The target is a lipoprotein-related protein from Sphingopyxis, or possibly one domain of it. Its binding site spans several strands and adjoining loops, where charged side chains lie beside hydrophobic ones.

Target sequence: MVRMLALGLSALALSACATTGEAENQQFTVSGSIAYRERIALPPTAQIEVRLDDVSLADAPSRTIARQAFGADGRQVPIDFLLRFDRRQIDPRHSYAVSARITGDDGKLMFITDTRNSVDFEGVSEVAMGTLNLVMVR

The binder is a 117-residue nanobody, which starts as: QLQLVESGGGLVQAGGSMRLSCAASGSIRDYLYGWHRQAPGKQRELVAAIDLGDIYYDDSVKGRFTISRDNTKNTVYLQMNSLKVEDTAVYYCARINLVGGYAQYYWGQGTQVTVSS

Predicted structure:
């Protein structure tokens, strides 16, 4: 009698891989860079925040899906970003947008993105945004 | 012509609360709004801002001030709690237009807030 454990182990291994592959962490990504047109060097201590938000509710604060916060650390624009998040956080009926801000070492807002960085996830798990344009505010 | 009218300022004791209102003559939906303040001898500074998807607070007011809006009343609010003497300033509402790659500001007349010790 051939031991079914060997064949069962192979099938269980595939099932275990499929079960382990129940990819709770199957990732969506949004990537791009940030830049601005003003001829102003970033302070080395400037802080950068990039967010993906659910913006479906016009009269309420947005819900943050993903966030990357990091120092400029002596870099100048363009500066790359990568947001990773669980695909289950995306409802295809909802509206999503990427925004970025740059603050100085004193916590003062220096730059924010314009309002036109909508994201569409239909049919894809990776979105490349290109360069987000930031505008200086005071 | 856009008009912004601030109200709700006045004298308040330190530790107290006050709510400022900014009534716009037209729809506030889809526009970035800021509350700025200018203390005597100082430059005007952004205190809080709100748009469709984001809210900003200056570090000096975070946790004490809340910006909000009511699109049906075309009004932006600043709720100020735990007020300090250093919050004394003229507070200005602004609509901030970013179209065209630079910030263009449309200011209200301002409302005085005075915090006494």
């Amino acid at each position: 009698m051939v031991r079914m454990l060997a064949l069962g182990l192979s099938a269980l291994a595939l099932s275990a891989c499929a079960t382990t592959g129940e990819a709770e962490n199957q990732q969506f990504t949004v990537s791009g860079s940030i830049a601005y047109r003003e001829r102003i060097a970033l302070p080395p201590t400037a802080q950068i925040e990039v967010r993906l938000d659910d913006v479906s509710l016009a009269d309420a604060p947005s819900r943050t899906i993903a966030r990357q916060a990091f120092g400029a650390d002596g870099r100048q624009v363009p500066i790359d970003f990568l947001l990773r998040f669980d695909r289950r956080q995306i409802d295809p009926r909802h509206s999503y947008a990427v925004s970025a801000r740059i603050t100085g070492d004193d916590g003062k807002l220096m730059f924010i993105t314009d309002t036109r960085n909508s994201v569409d996830f239909e049919g894809v798990s990776e979105v490349a945004m290109g360069t987000l344009n930031l505008v200086m505010v005071r | 012509q856009l008009q912004l009218v601030e109200s709700g300022g006045g004298l308040v004791q330190a530790g107290g609360s006050m709510r400022l209102s900014c009534a716009a003559s037209g729809s506030i939906r889809d526009y970035l709004y800021g509350w700025h303040r200018q203390a005597p001898g100082k430059q005007r500074e952004l205190v809080a801002a709100i748009d469709l998807g984001d809210i900003y607070y200056d570090d000096s007011v975070k946790g004490r001030f809340t910006i909000s809006r009511d699109n049906t009343k075309n009004t932006v609010y600043l709720q100020m709690n735990s007020l300090k003497v250093e919050d004394t300033a003229v507070y200005y509402c602004a609509r901030i237009n970013l179209v065209g790659g630079y910030a263009q500001y449309y200011w209200g007349q301002g409302t005085q807030v005075t915090v006494s010790s």

Both chains are numbered sequentially, without an antibody scheme. All structures and binding changes described here are computational predictions, not observations.

The first variant, Tyr105→Ala, alters a CDR3 residue that hydrogen-bonds to the backbone of target Arg138. In the prediction, the change appears to compromise binding severely. No reliable bound arrangement emerges, so it is unclear whether the lost bond or the lost bulk matters more.

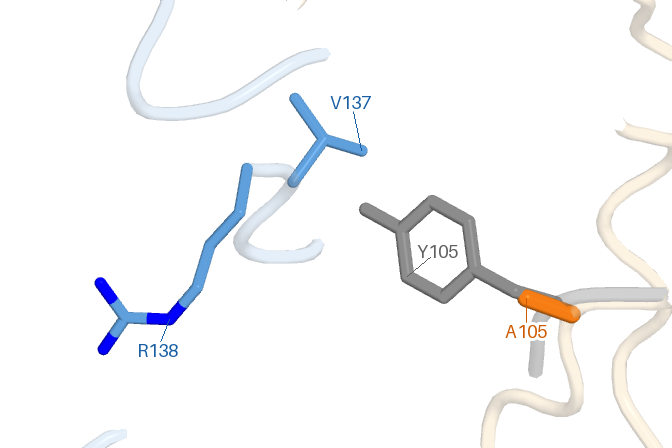
Tyr105→Ala laid onto the earlier pose near target Val137 and Arg138, with the old side chain gray, the new one orange and target residues blue. These views use one predicted model apiece and draw its polar contacts as dashes; a bond that most other predictions lack is treated as absent in the text.

Leu98→Tyr + Ala103→Trp enlarges two CDR3 residues: the leucine rests on target Ile112, Asp114 and Val135, while the alanine grazes target Val135 to Val137. With these changes, the binder is predicted to hold the target far less firmly. The complex cannot be placed with confidence. Crowding is plausible, but neither ring can be blamed individually.

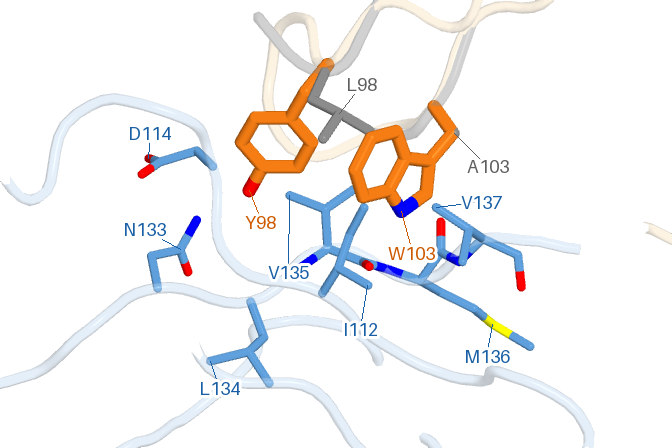
Leu98→Tyr + Ala103→Trp laid onto the earlier pose near target Ile112, Asp114 and Asn133 to Val137.

Leu52→His replaces a CDR2 residue with no persistent target contact. Applied to the starting design, it is predicted to be about neutral for binding. The histidine only brushes target Ala58, probably too lightly to matter.

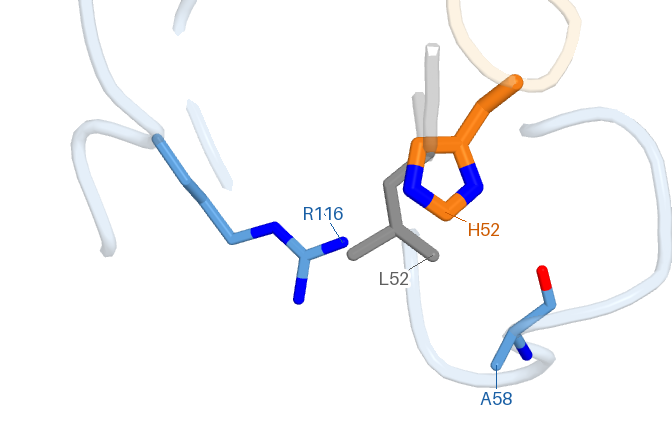
Leu52→His with target Ala58 and Arg116.

Asp54→Lys reverses a CDR2 charge that forms salt bridges with target Arg51 and Arg101. In this variant, the binder's modelled hold is much weaker. No dependable pose is found, and the likely cause is that attraction to the two arginines becomes repulsion.

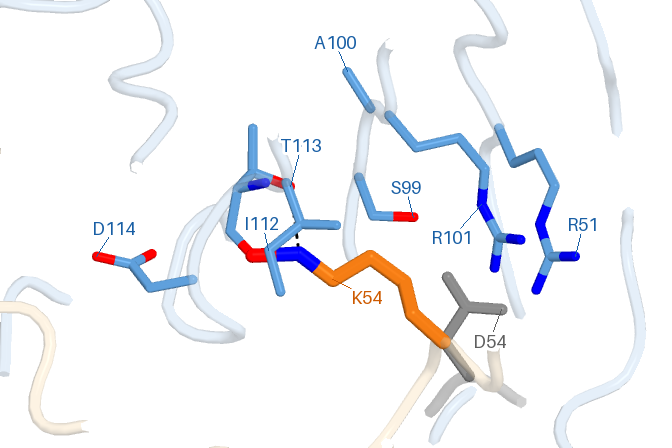
Asp54→Lys with target residues including Arg51, Ser99 and Arg101.

Gly53→Ser adds a side chain to the neighbouring CDR2 residue, whose backbone hydrogen-bonds to target Ser62. Under this change, predicted binding is better, and the variant becomes the best design so far. The serine keeps that bond, adds one from its backbone to target Arg51, and hydrogen-bonds to target Asp53 and Ser99. A small hydroxyl group seems to suit this polar strand surface. Further away, binder Ile96 gains contact with target Val137, and binder Tyr102 with target Arg37 and Glu38.

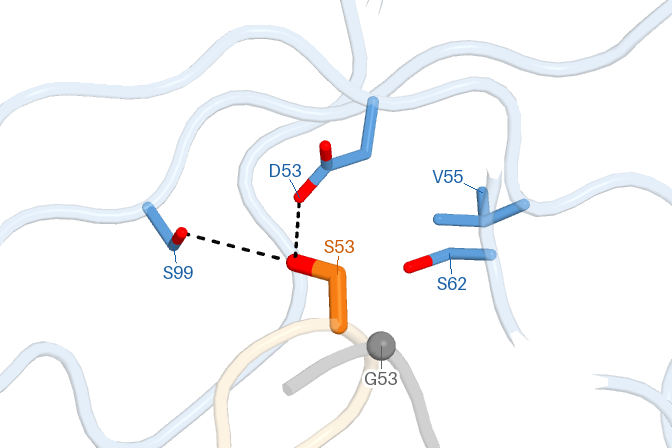
Gly53→Ser with target Asp53, Val55, Ser62 and Ser99.

On that background, Ile96→Leu + Tyr102→Thr alters two CDR3 residues, the first lying against target Val135 and Val137, the second against target Arg37 and Glu38. By the computation, the pair appears to impair binding greatly. Without a trustworthy pose, the effect of altered branching cannot be separated from that of the missing ring.

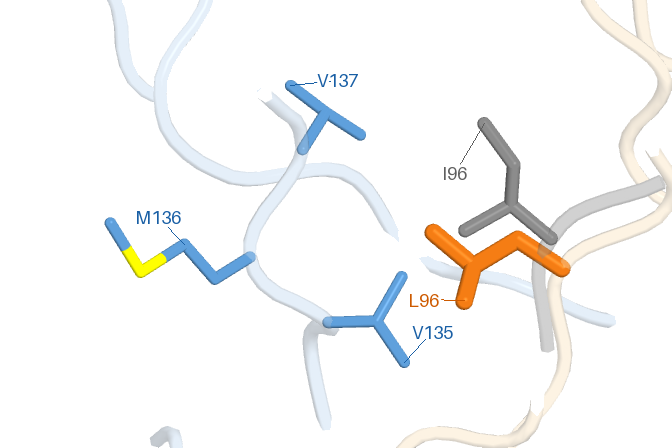
Ile96→Leu with target Val135, Met136 and Val137.

Tyr31→Lys + Ala103→Ser replaces a CDR1 tyrosine that skims target Asp114 and a CDR3 alanine in light contact with target Glu38, Val135 and Met136. With both changes, the binder is expected to hold the target more firmly, and both are carried forward. Lys31 hydrogen-bonds to target Thr115. Ser103 sits against target Val135 and bonds to target Glu38 and the Met136 backbone. Binder Tyr105 gains packing against target Arg138, while binder Ile96 and Leu98 lose some of theirs. The added polar bonds may outweigh those losses, though neither change can be credited alone.

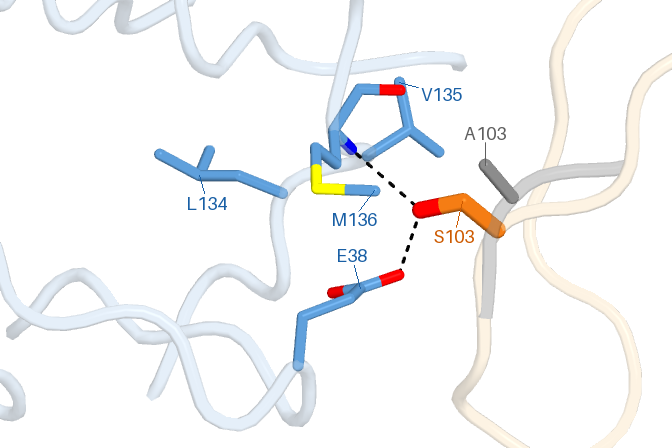
Ala103→Ser with target Glu38 and Leu134 to Met136.

Lys31→Arg exchanges the lysine bonded to target Thr115 for another positive residue. Applied to the best design so far, it is predicted to be roughly neutral and is not kept. The arginine makes only glancing contact with target Asp114 and Thr115, suggesting that the lysine's bond contributes little.

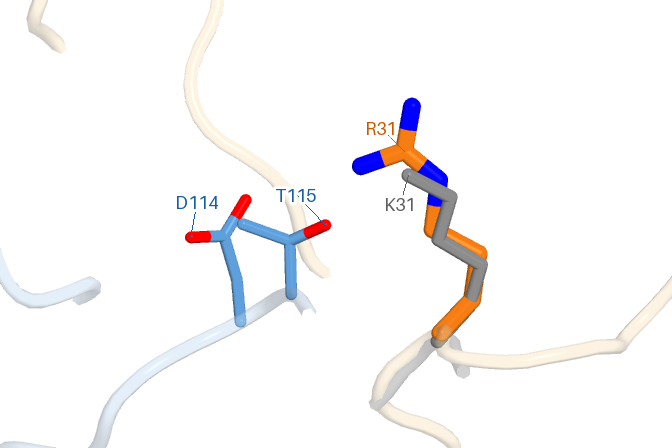
Lys31→Arg with target Asp114 and Thr115.

Asp51→Ile replaces a CDR2 carboxylate that hydrogen-bonds to target Thr113. In this variant, the computed hold is stronger, making it the best design so far. The isoleucine lies against target Asp114 and Thr115, and may help both by covering that surface and by removing a negative charge near the target aspartate. Nearby contacts rearrange: binder Ser53 gains a bond to target Ser62 and binder Leu98 regains target Asp114, while binder Lys31 and Leu32 each lose a hydrogen bond.

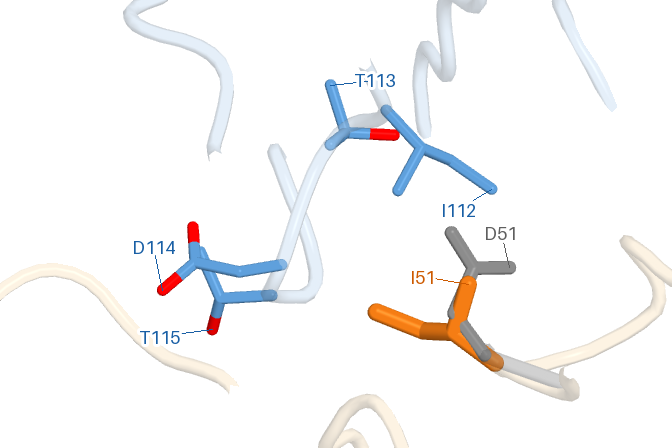
Asp51→Ile with target Ile112 to Thr115.

Tyr102→Trp enlarges the CDR3 ring that now rests on target Arg37. Under this change, modelled binding is essentially unaffected, and tyrosine stays. Tryptophan reaches target Glu38 as well, but binder Asn97 loses contact with target Asp114, possibly offsetting any gain.

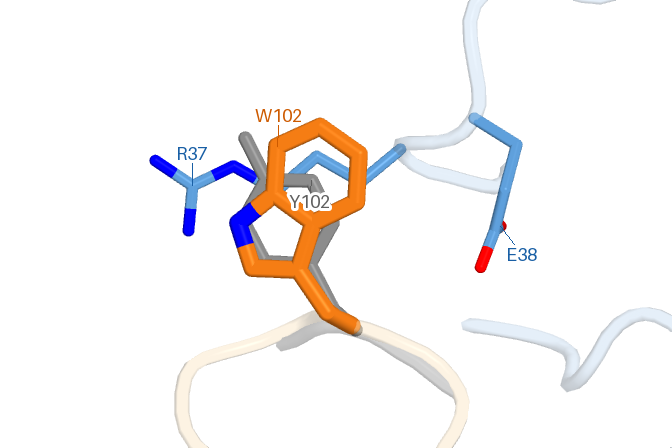
Tyr102→Trp with target Arg37 and Glu38.

Ile96→Ala shortens a side chain set against target Val135. In the prediction, the change appears to be neutral, and it is not retained. Alanine scarcely reaches target Asp114 and Val135, but neighbours may compensate: binder Leu32 now meets target Val135, binder Leu98 meets target Leu134, and binder Tyr105 bonds to the backbone of target Met136.

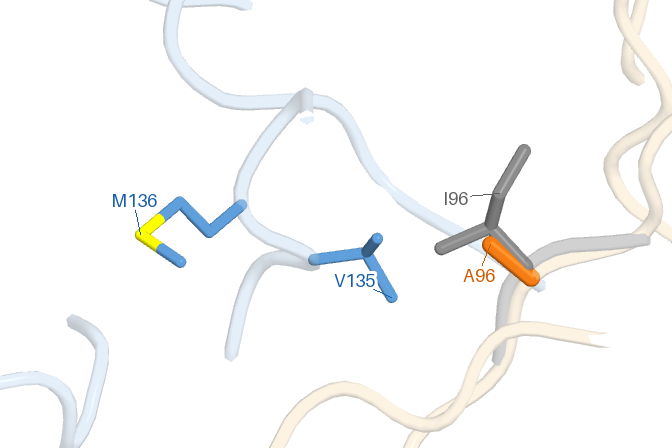
Ile96→Ala with target Val135 and Met136.

Leu32→Asp alters the CDR1 residue covering target Ile112 and Asp114. With aspartate there, the binder is predicted to hold the target much less firmly. The new residue finds no stable partner and the pose shifts. Some contacts form elsewhere, but binder Asp30 loses its salt bridge to target Arg116, and binder Leu46 leaves target Leu109. A carboxylate is probably ill suited to a place between a hydrophobic side chain and another acid.

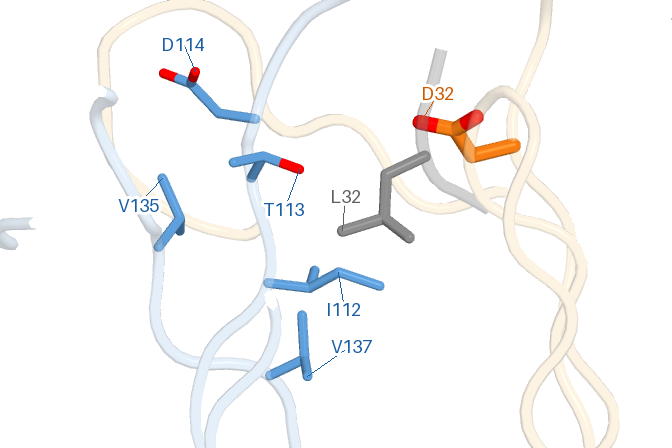
Leu32→Asp with target residues including Ile112, Asp114 and Val135.

Tyr102→Thr, now made alone, removes the ring lying on target Arg37. Applied to the best design so far, it is predicted to be about neutral and is not adopted. Threonine makes no lasting contact, and binder Ser103 loses its backbone bond to target Glu38. The ring thus seems dispensable. This points to Ile96→Leu, or the combination, in the earlier paired loss, although the background has since changed.

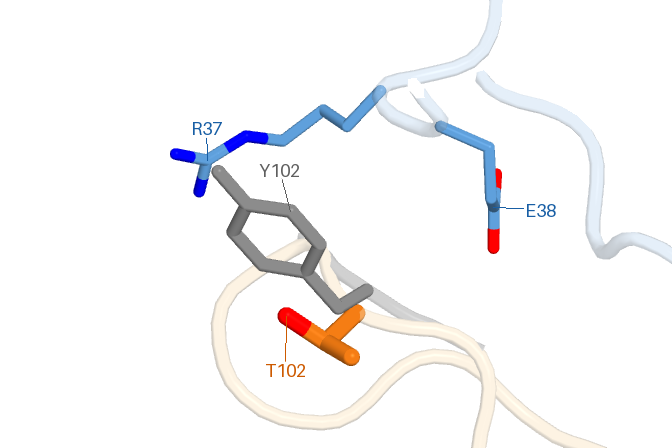
Tyr102→Thr with target Arg37 and Glu38.

Tyr105→Ile replaces the tyrosine bonded to the backbone of target Arg138. In this variant, the predicted hold is largely unchanged, and tyrosine is retained. Isoleucine only grazes that arginine, while binder Ile96 and Ser103 gain contacts and binder Leu46 and Asn97 lose some. Set beside the alanine result, this suggests that bulk matters more than the hydrogen bond, though the intervening changes may also cushion the loss.

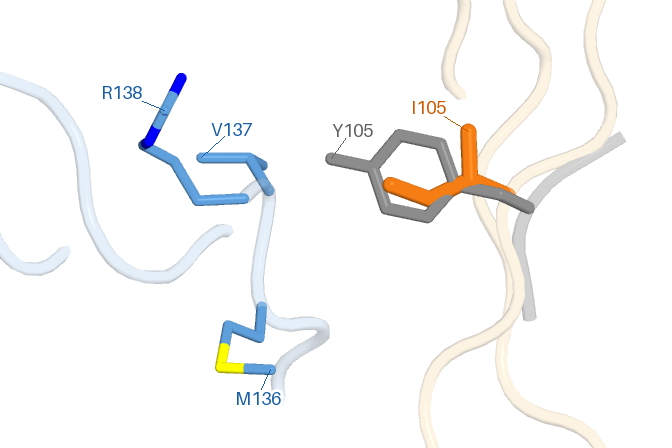
Tyr105→Ile with target Met136, Val137 and Arg138.

Leu52→Trp + Ser103→Tyr replaces a leucine now resting on target Arg116 and the serine bonded to target Glu38 and Met136. Under these changes, predicted binding is far worse. Tryptophan contacts target Val55, Ala58 and Arg116, while tyrosine contacts target Arg37 and Val135 and bonds to target Asp114 and the Leu134 backbone. However, the serine's bonds disappear, and binder Leu32, Leu46 and Ser53 lose contacts with target Asp114, Leu109 and Asp53, respectively. One or both rings may make their own contacts at the expense of the wider fit.

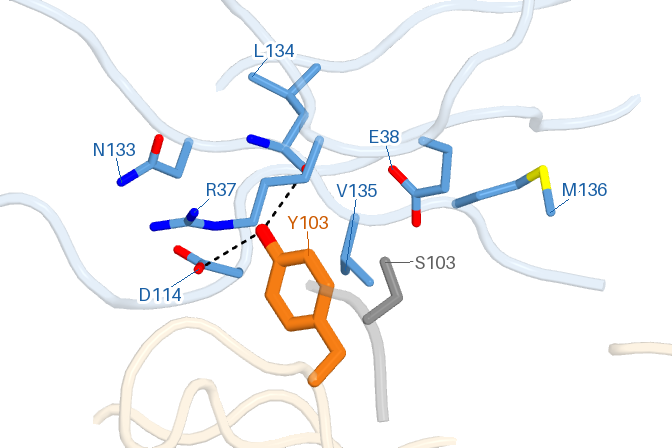
Ser103→Tyr with target Arg37, Glu38, Asp114 and Asn133 to Met136.

The best design overall carries Tyr31→Lys + Asp51→Ile + Gly53→Ser + Ala103→Ser. It is predicted to bind far better than the start, with a confidently modelled interface.

Final sequence: QLQLVESGGGLVQAGGSMRLSCAASGSIRDKLYGWHRQAPGKQRELVAAIILSDIYYDDSVKGRFTISRDNTKNTVYLQMNSLKVEDTAVYYCARINLVGGYSQYYWGQGTQVTVSS

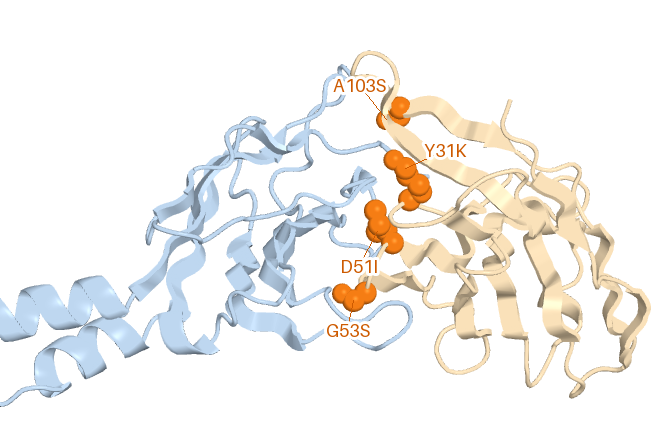
The final complex, with the target pale blue, the binder pale orange and side chains that differ from the start as orange spheres.

Taken together, the predictions favor a CDR2 with hydrophobic isoleucine at 51 against target Asp114 and Thr115, a small hydroxyl at 53 for target Asp53 and Ser62, and an acid at 54 for target Arg51 and Arg101. They also favor leucine at binder position 32 over target Ile112, and a sizeable side chain at binder position 105. Binder Leu98 and Ser103 appear to suit the surface around target Val135, though that evidence comes only from paired changes. Binder positions 31 and 102 seem tolerant, and 96 accepts alanine while leucine remains suspect. On the binder, the predictions argue against a positive charge at 54, acids at 32 or 51, and a large aromatic residue at 103 combined with another at 52 or 98.